# Designing a minibinder against a Pseudomonas syringae AraC regulator

The target is an AraC transcriptional regulator from the Pseudomonas syringae group.

Target sequence: MTLQSKGSQFSDLHAWINANLSSDLSVSSLADFMKMSERTFARKYSEINSFTPSKMVEQIRLEASRHMLVTSRTPLKTIAIQCGLGSEATFIRSFVKNYAVTPGEYRARFRSNTGS

Starting binder sequence: PSPAEIFRMLMALRQIQGRRISEARAEAARRRPEVGKEEADRELRRSKFDILATNDELEEEVRALGQ

Predicted structure:
């Protein structure tokens, strides 16, 4: 039953998102993956995880971008495209909203051969 | 821990990071009358990067649990 497998269903969703960062990951697309209406999906997801599906997608994309910033010299525009974060300008705004510094500042501070 | 559990731990760390940055902003606002705008901004920037560095270390430890 779907109730007993809620955690495992969302694990499948998270894995699918991580494999498809540059794809359409709108709430409607996520709800389709879960075989629910948007309203039902958003409510159930938020009840279990204490954050919205759109916040979840944003955080997964931003984490991927953070990783690329510190492990490579990939241009910001390319990072935005590959992580599904839109234009470079949109990426910078989302990154600053969540990390309080620009992606360029983050890279300059944290891109190092001494990190793990 | 399962991939879903790792993700929830990472999200919790991000929420803590956000609260600490908000606290750093409030502290900078309290400092401004004492040290001036330029020094308060410098203190805030240092605090933000310290918070981010600490969180990055914790997130790496959490990810290592899933390896």
């Amino acid at each position: 039953m779907t109730l007993q497998s809620k955690g495992s269903q969302f694990s499948d969703l998270h894995a699918w998102i991580n494999a498809n960062l540059s794809s359409d990951l709108s709430v409607s697309s996520l709800a389709d993956f879960m075989k629910m209406s948007e309203r039902t999906f958003a409510r159930k997801y938020s009840e279990i995880n204490s954050f919205t599906p759109s916040k979840m997608v944003e955080q997964i994309r931003l984490e991927a971008s953070r990783h690329m910033l510190v492990t490579s010299r990939t241009p910001l525009k390319t990072i935005a495209i590959q992580c599904g974060l839109g234009s470079e300008a949109t990426f910078i705004r989302s990154f600053v909203k969540n990390y309080a510094v620009t992606p360029g500042e983050y890279r300059a501070r944290f891109r190092s051969n001494t990190g793990s | 821990p399962s991939p879903a559990e790792i993700f929830r731990m990472l999200m919790a760390l991000r929420q803590i990071q956000g609260r600490r940055i908000s606290e750093a902003r409030a502290e900078a606002a309290r400092r401004r009358p004492e040290v001036g705008k330029e020094e308060a901004d410098r203190e805030l920037r240092r605090s933000k990067f310290d918070i981010l560095a600490t969180n990055d270390e914790l997130e790496e430890e959490v990810r290592a649990l899933g390896q």

Nothing here was tested at the bench, and every structure and effect on binding is a model's prediction.

## 1. I21K

I21K is predicted to be strongly deleterious. In the starting design, I21 on the binder's first helix rests against target A100. With lysine there, the model cannot place the binder reliably, probably because a charged side chain suits this nonpolar contact poorly.

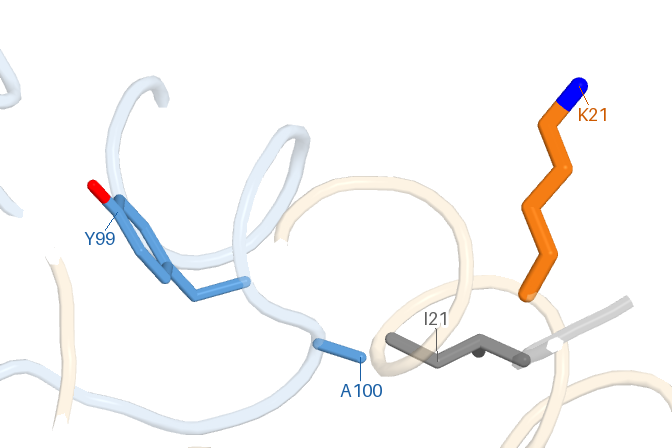
I21K overlaid on the earlier pose near target Y99 and A100, with the old side chain gray, the new one orange and target residues blue. Throughout, dashed lines are the polar contacts of just the one model drawn; the discussion ignores those that don't recur across predictions.

## 2. R63N

R63N ranks far lower than the starting design. Binder R63, on the second helix, forms a salt bridge with target E63, though it also lies near the positive target R66. Asparagine leaves the pose uncertain, suggesting that the bridge is worth more than the repulsion costs.

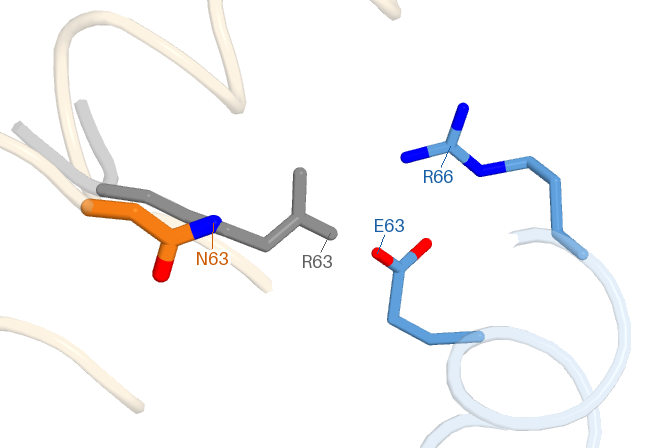
R63N with target E63 and R66.

## 3. L52Y

The calculation heavily disfavors L52Y. Binder L52, on the second helix, nestles among target Y99, V101, Y106 and F110. No dependable pose emerges with tyrosine, whose larger ring and hydroxyl may not fit this hydrophobic cluster.

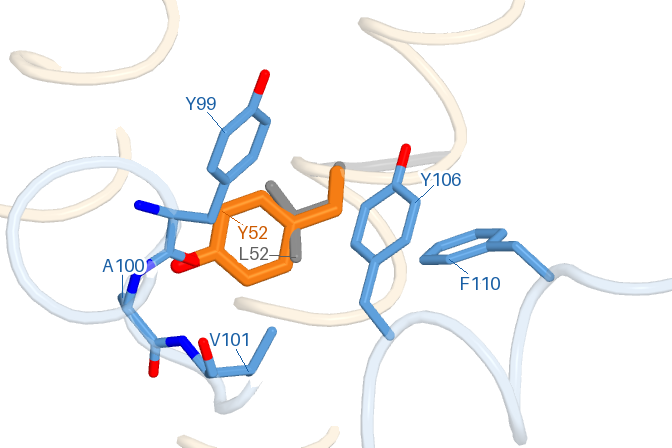
L52Y overlaid on the earlier pose among target Y99, V101, Y106 and F110.

## 4. R45N

R45N is predicted to be beneficial and becomes the running best. On the second helix, binder R45 pairs with target E105, whereas asparagine makes no lasting contact. Nearby, binder K48 gains packing against target A100. That adjustment may help, and the salt bridge appears dispensable.

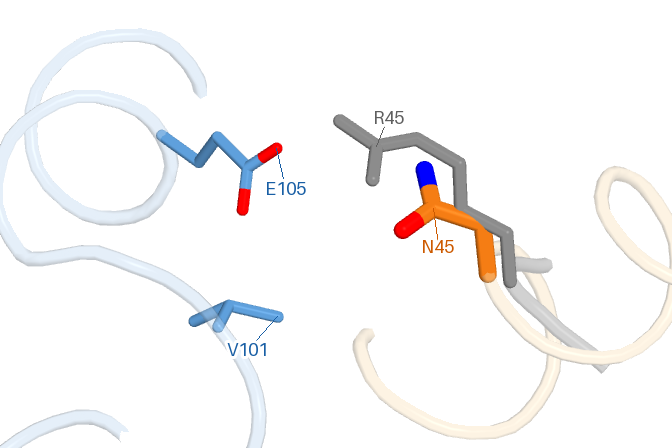
R45N with target V101 and E105.

## 5. R14H

By the model, R14H is much less likely to bind than the running best. From the first helix, binder R14 forms a salt bridge with target E63. Histidine is shorter and mostly uncharged, which may explain why the model loses confidence in the complex.

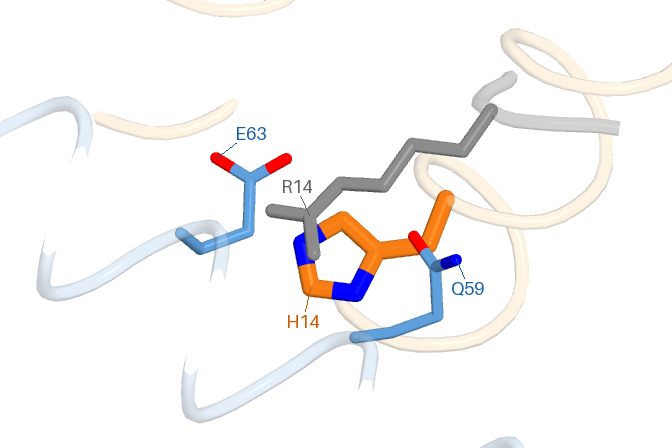
R14H with target Q59 and E63.

## 6. K48M

K48M is predicted to be very harmful. Binder K48, on the second helix, hydrogen-bonds to the backbone of target A100 and lies against A100 and V101. Methionine gives no trustworthy pose. Perhaps a long side chain is poorly accommodated beside this loop unless it has a polar tip.

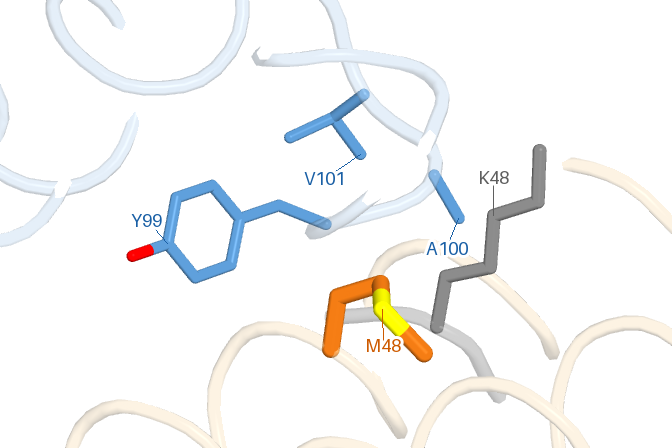
K48M with target Y99, A100 and V101.

## 7. D56S

D56S ranks higher and joins R45N in the running best. Binder D56, on the second helix, hydrogen-bonds to target Y106, while serine only grazes Y106 and R66. The contacts do not explain the gain, though a small neutral group may be easier to bury than a carboxylate.

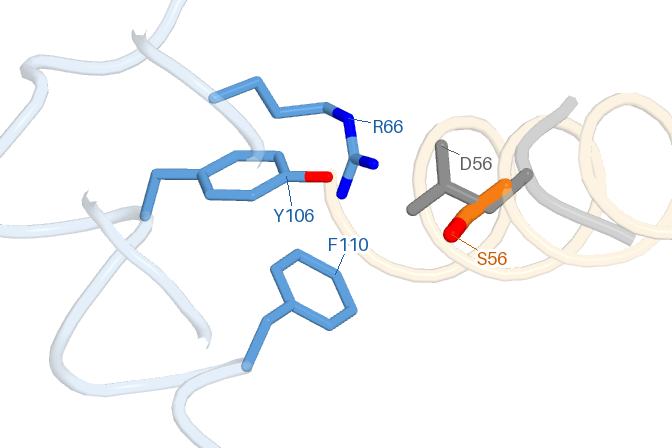
D56S with target R66, Y106 and F110.

## 8. N55H

N55H is disfavored by the calculation. Neither side chain at this position on the second helix holds a contact with the target. Elsewhere, binder R14 gains packing on target Y99 and binder R8 loses it on target F51. Any effect is presumably indirect.

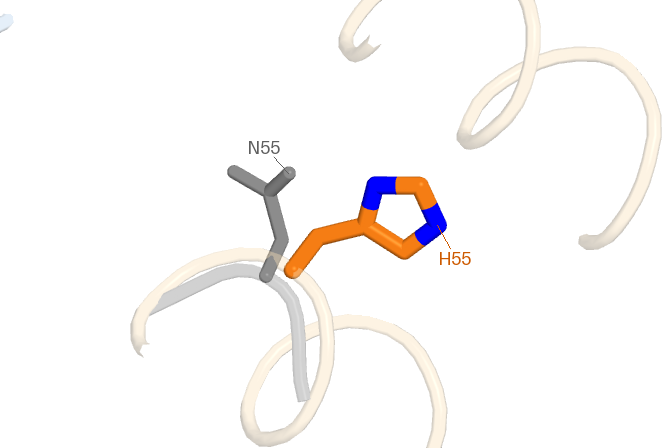
N55H, with no target residue close enough to draw.

## 9. R8F

R8F ranks far below the running best. Binder R8, on the first helix, leans on target F51, and phenylalanine touches both F51 and N49. The added contact does not account for the drop, although a bulky, rigid ring might disturb how the helix sits.

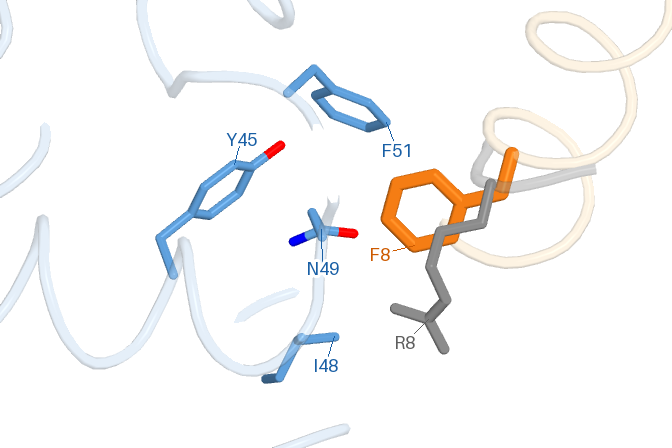
R8F with target Y45, I48, N49 and F51.

## 10. F49M

The model predicts F49M to be severely deleterious. Binder F49, on the second helix, spreads its ring across target V101, E105, R109 and F110. With methionine the binder finds no convincing placement, so a flexible hydrophobic chain seems a poor substitute for the flat ring.

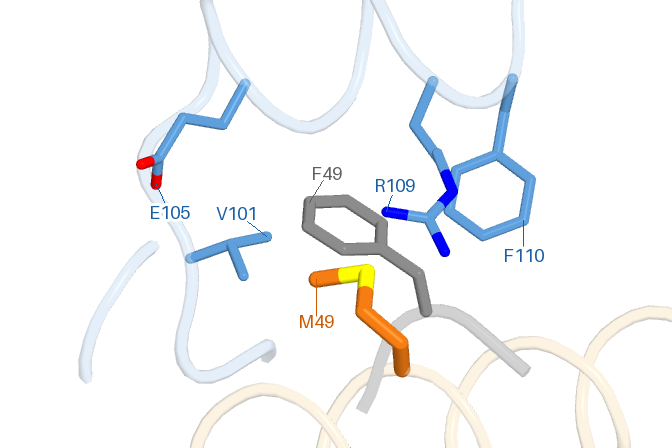
F49M with target V101, E105, R109 and F110.

## 11. F49L

F49L also ranks far lower. Leucine still reaches target R109 but loses V101, E105 and F110. Taken with the methionine variant, this suggests that the site needs the breadth of an aromatic ring as well as hydrophobicity.

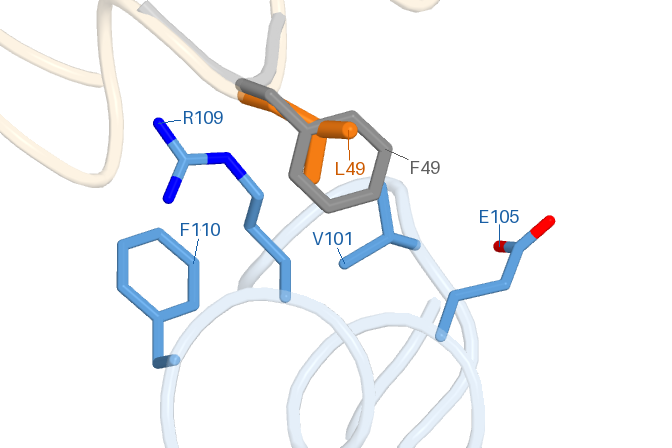
F49L with target V101, E105, R109 and F110.

## 12. K48A

K48A is predicted to be helpful and is added to the running best. Alanine gives up lysine's packing and backbone hydrogen bond at target A100, and only brushes Y99, A100 and V101.

The interface shifts around it. Binder R14 gains packing on target E63, binder Q17 hydrogen-bonds to target R66, and binder I21 moves from target A100 to Y99. Binder R8 and L52 lose contact with target F51 and V101, respectively. A small side chain may let the helices settle in a way that neither lysine nor methionine allows.

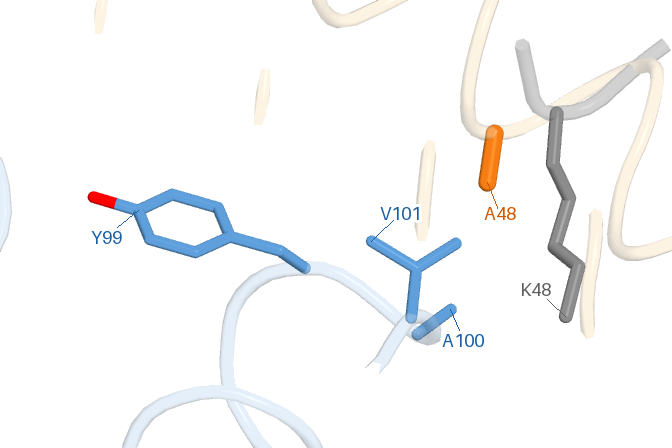
K48A with target Y99, A100 and V101.

## 13. R25K

R25K is predicted to be neutral, and the running best keeps arginine. From the first helix, binder R25 hydrogen-bonds to the backbone of target V96, while lysine reaches that of K97. Both lie against target A100, so either long, basic side chain seems adequate.

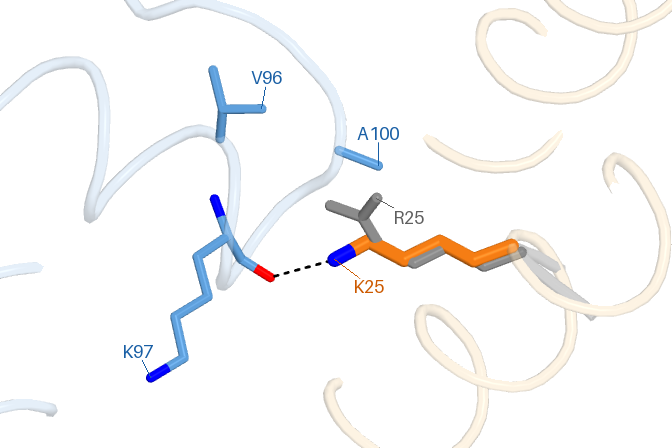
R25K with target V96, K97 and A100.

## 14. Q17R

Q17R ranks about level with the running best and is not kept. Binder Q17, on the first helix, hydrogen-bonds to target R66. Arginine instead hydrogen-bonds to target Q59, pairs with E63 and packs against Y99. However, it brings positive charge near R66, and the backbone of binder L52 loses its hydrogen bond to that residue. The gains and losses plausibly cancel.

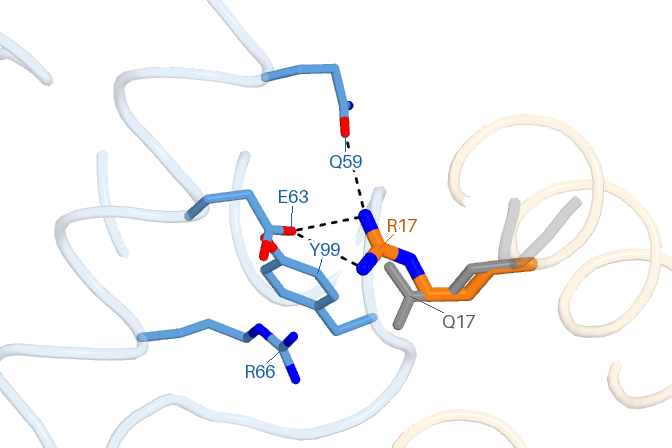
Q17R with target Q59, E63, R66 and Y99.

## 15. F7R

F7R is strongly disfavored by the calculation. Binder F7, on the first helix, sits in a largely hydrophobic pocket formed by target H14, F51, M56 and I60. Arginine leaves the binder's position unresolved, probably because it replaces a well-fitted ring with a charge that is costly to bury.

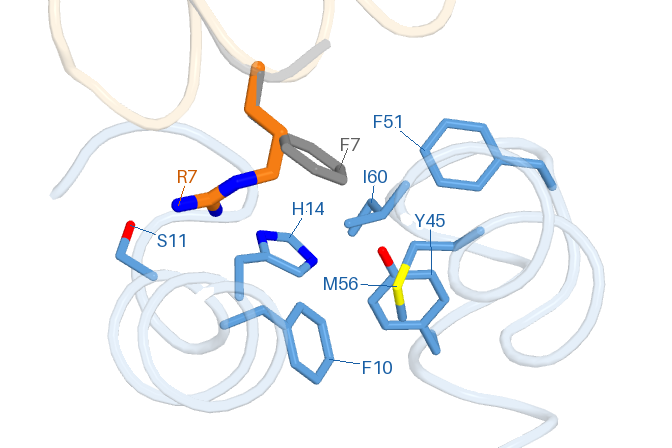
F7R overlaid on the earlier pose among target H14, F51, M56 and I60.

## 16. A4T

A4T is predicted to be harmless, but it brings no gain and is not carried forward. Binder A4, early in the first helix, touches target S8, and threonine reaches G7 as well. Binder R25 also gains a hydrogen bond to the backbone of target K97. This edge of the interface seems to have room for a slightly larger group.

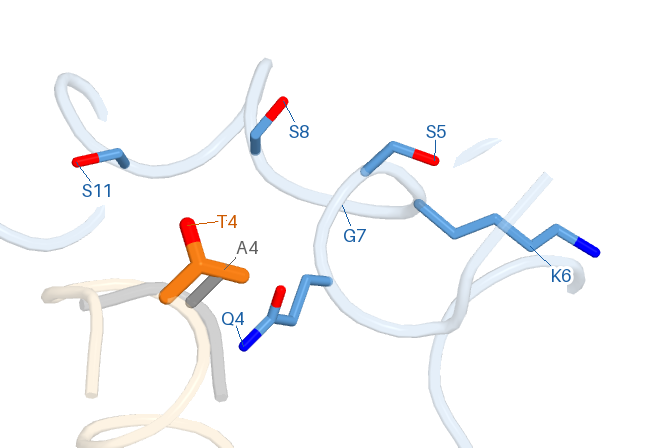
A4T with target G7 and S8.

## 17. R8I

The calculation neither favors nor disfavors R8I, so arginine stays. In the running best, binder R8 lies along target K6 and hydrogen-bonds to its backbone, whereas isoleucine just skims target N49. Binder Q15 and R25 gain hydrogen bonds to target S50 and the K97 backbone, respectively, perhaps compensating. Arginine thus looks replaceable, and the earlier phenylalanine penalty may reflect ring shape or that variant's different background.

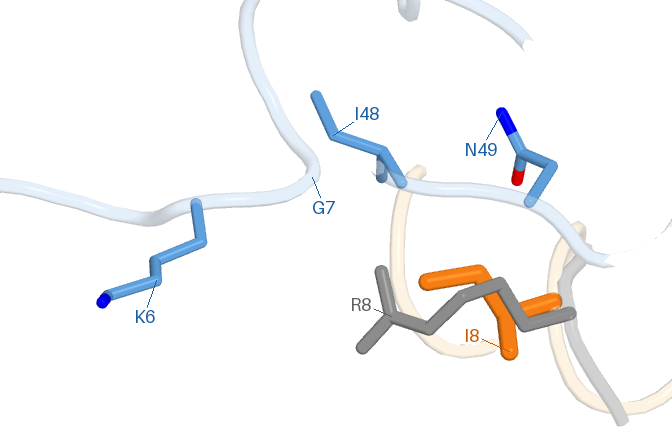
R8I with target K6, G7, I48 and N49.

## The best design and what the target wants

The best design carries R45N, K48A and D56S. It ranks far higher than the start, and the model is confident in its interface.

Final binder sequence: PSPAEIFRMLMALRQIQGRRISEARAEAARRRPEVGKEEADRELNRSAFDILATNSELEEEVRALGQ

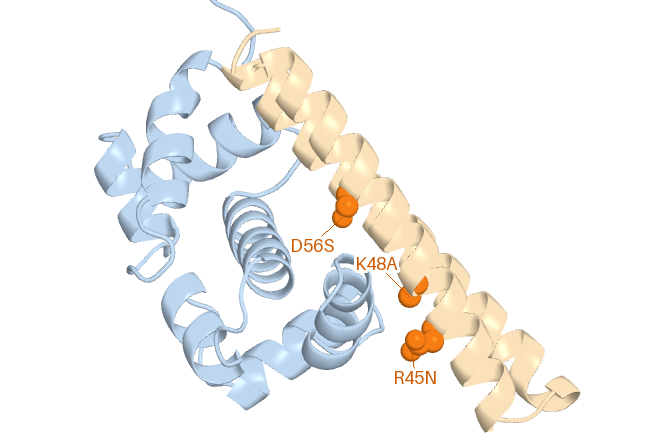
The final complex, with the target pale blue, the binder pale orange and the side chains that differ from the start as orange spheres.

The predictions favor hydrophobic anchors of the right shape. Binder F7 fills the pocket at target H14, F51, M56 and I60, while binder F49 covers target V101, E105, Y106, R109 and F110. Both appear to need their rings. Aliphatic side chains suit binder I21, against target Y99, and binder L52, against target Y99 and Y106.

Among polar contacts, the model prefers arginine at binder positions 14 and 63. Both begin paired with target E63, though neither salt bridge is evident in the final model. Smaller, uncharged residues are favored at binder positions 45, 48 and 56, where S56 hydrogen-bonds to target R66 in the final complex. Binder positions 4, 17 and 25 tolerate the changes tried.

The calculations argue against positive charge at binder positions 7 and 21, tyrosine at 52, methionine at 48, histidine at 55 and phenylalanine at 8, where isoleucine is accepted. Extra contacts alone do not raise the ranking. Every favored change shortens a charged side chain on the second helix and leaves the anchors in place.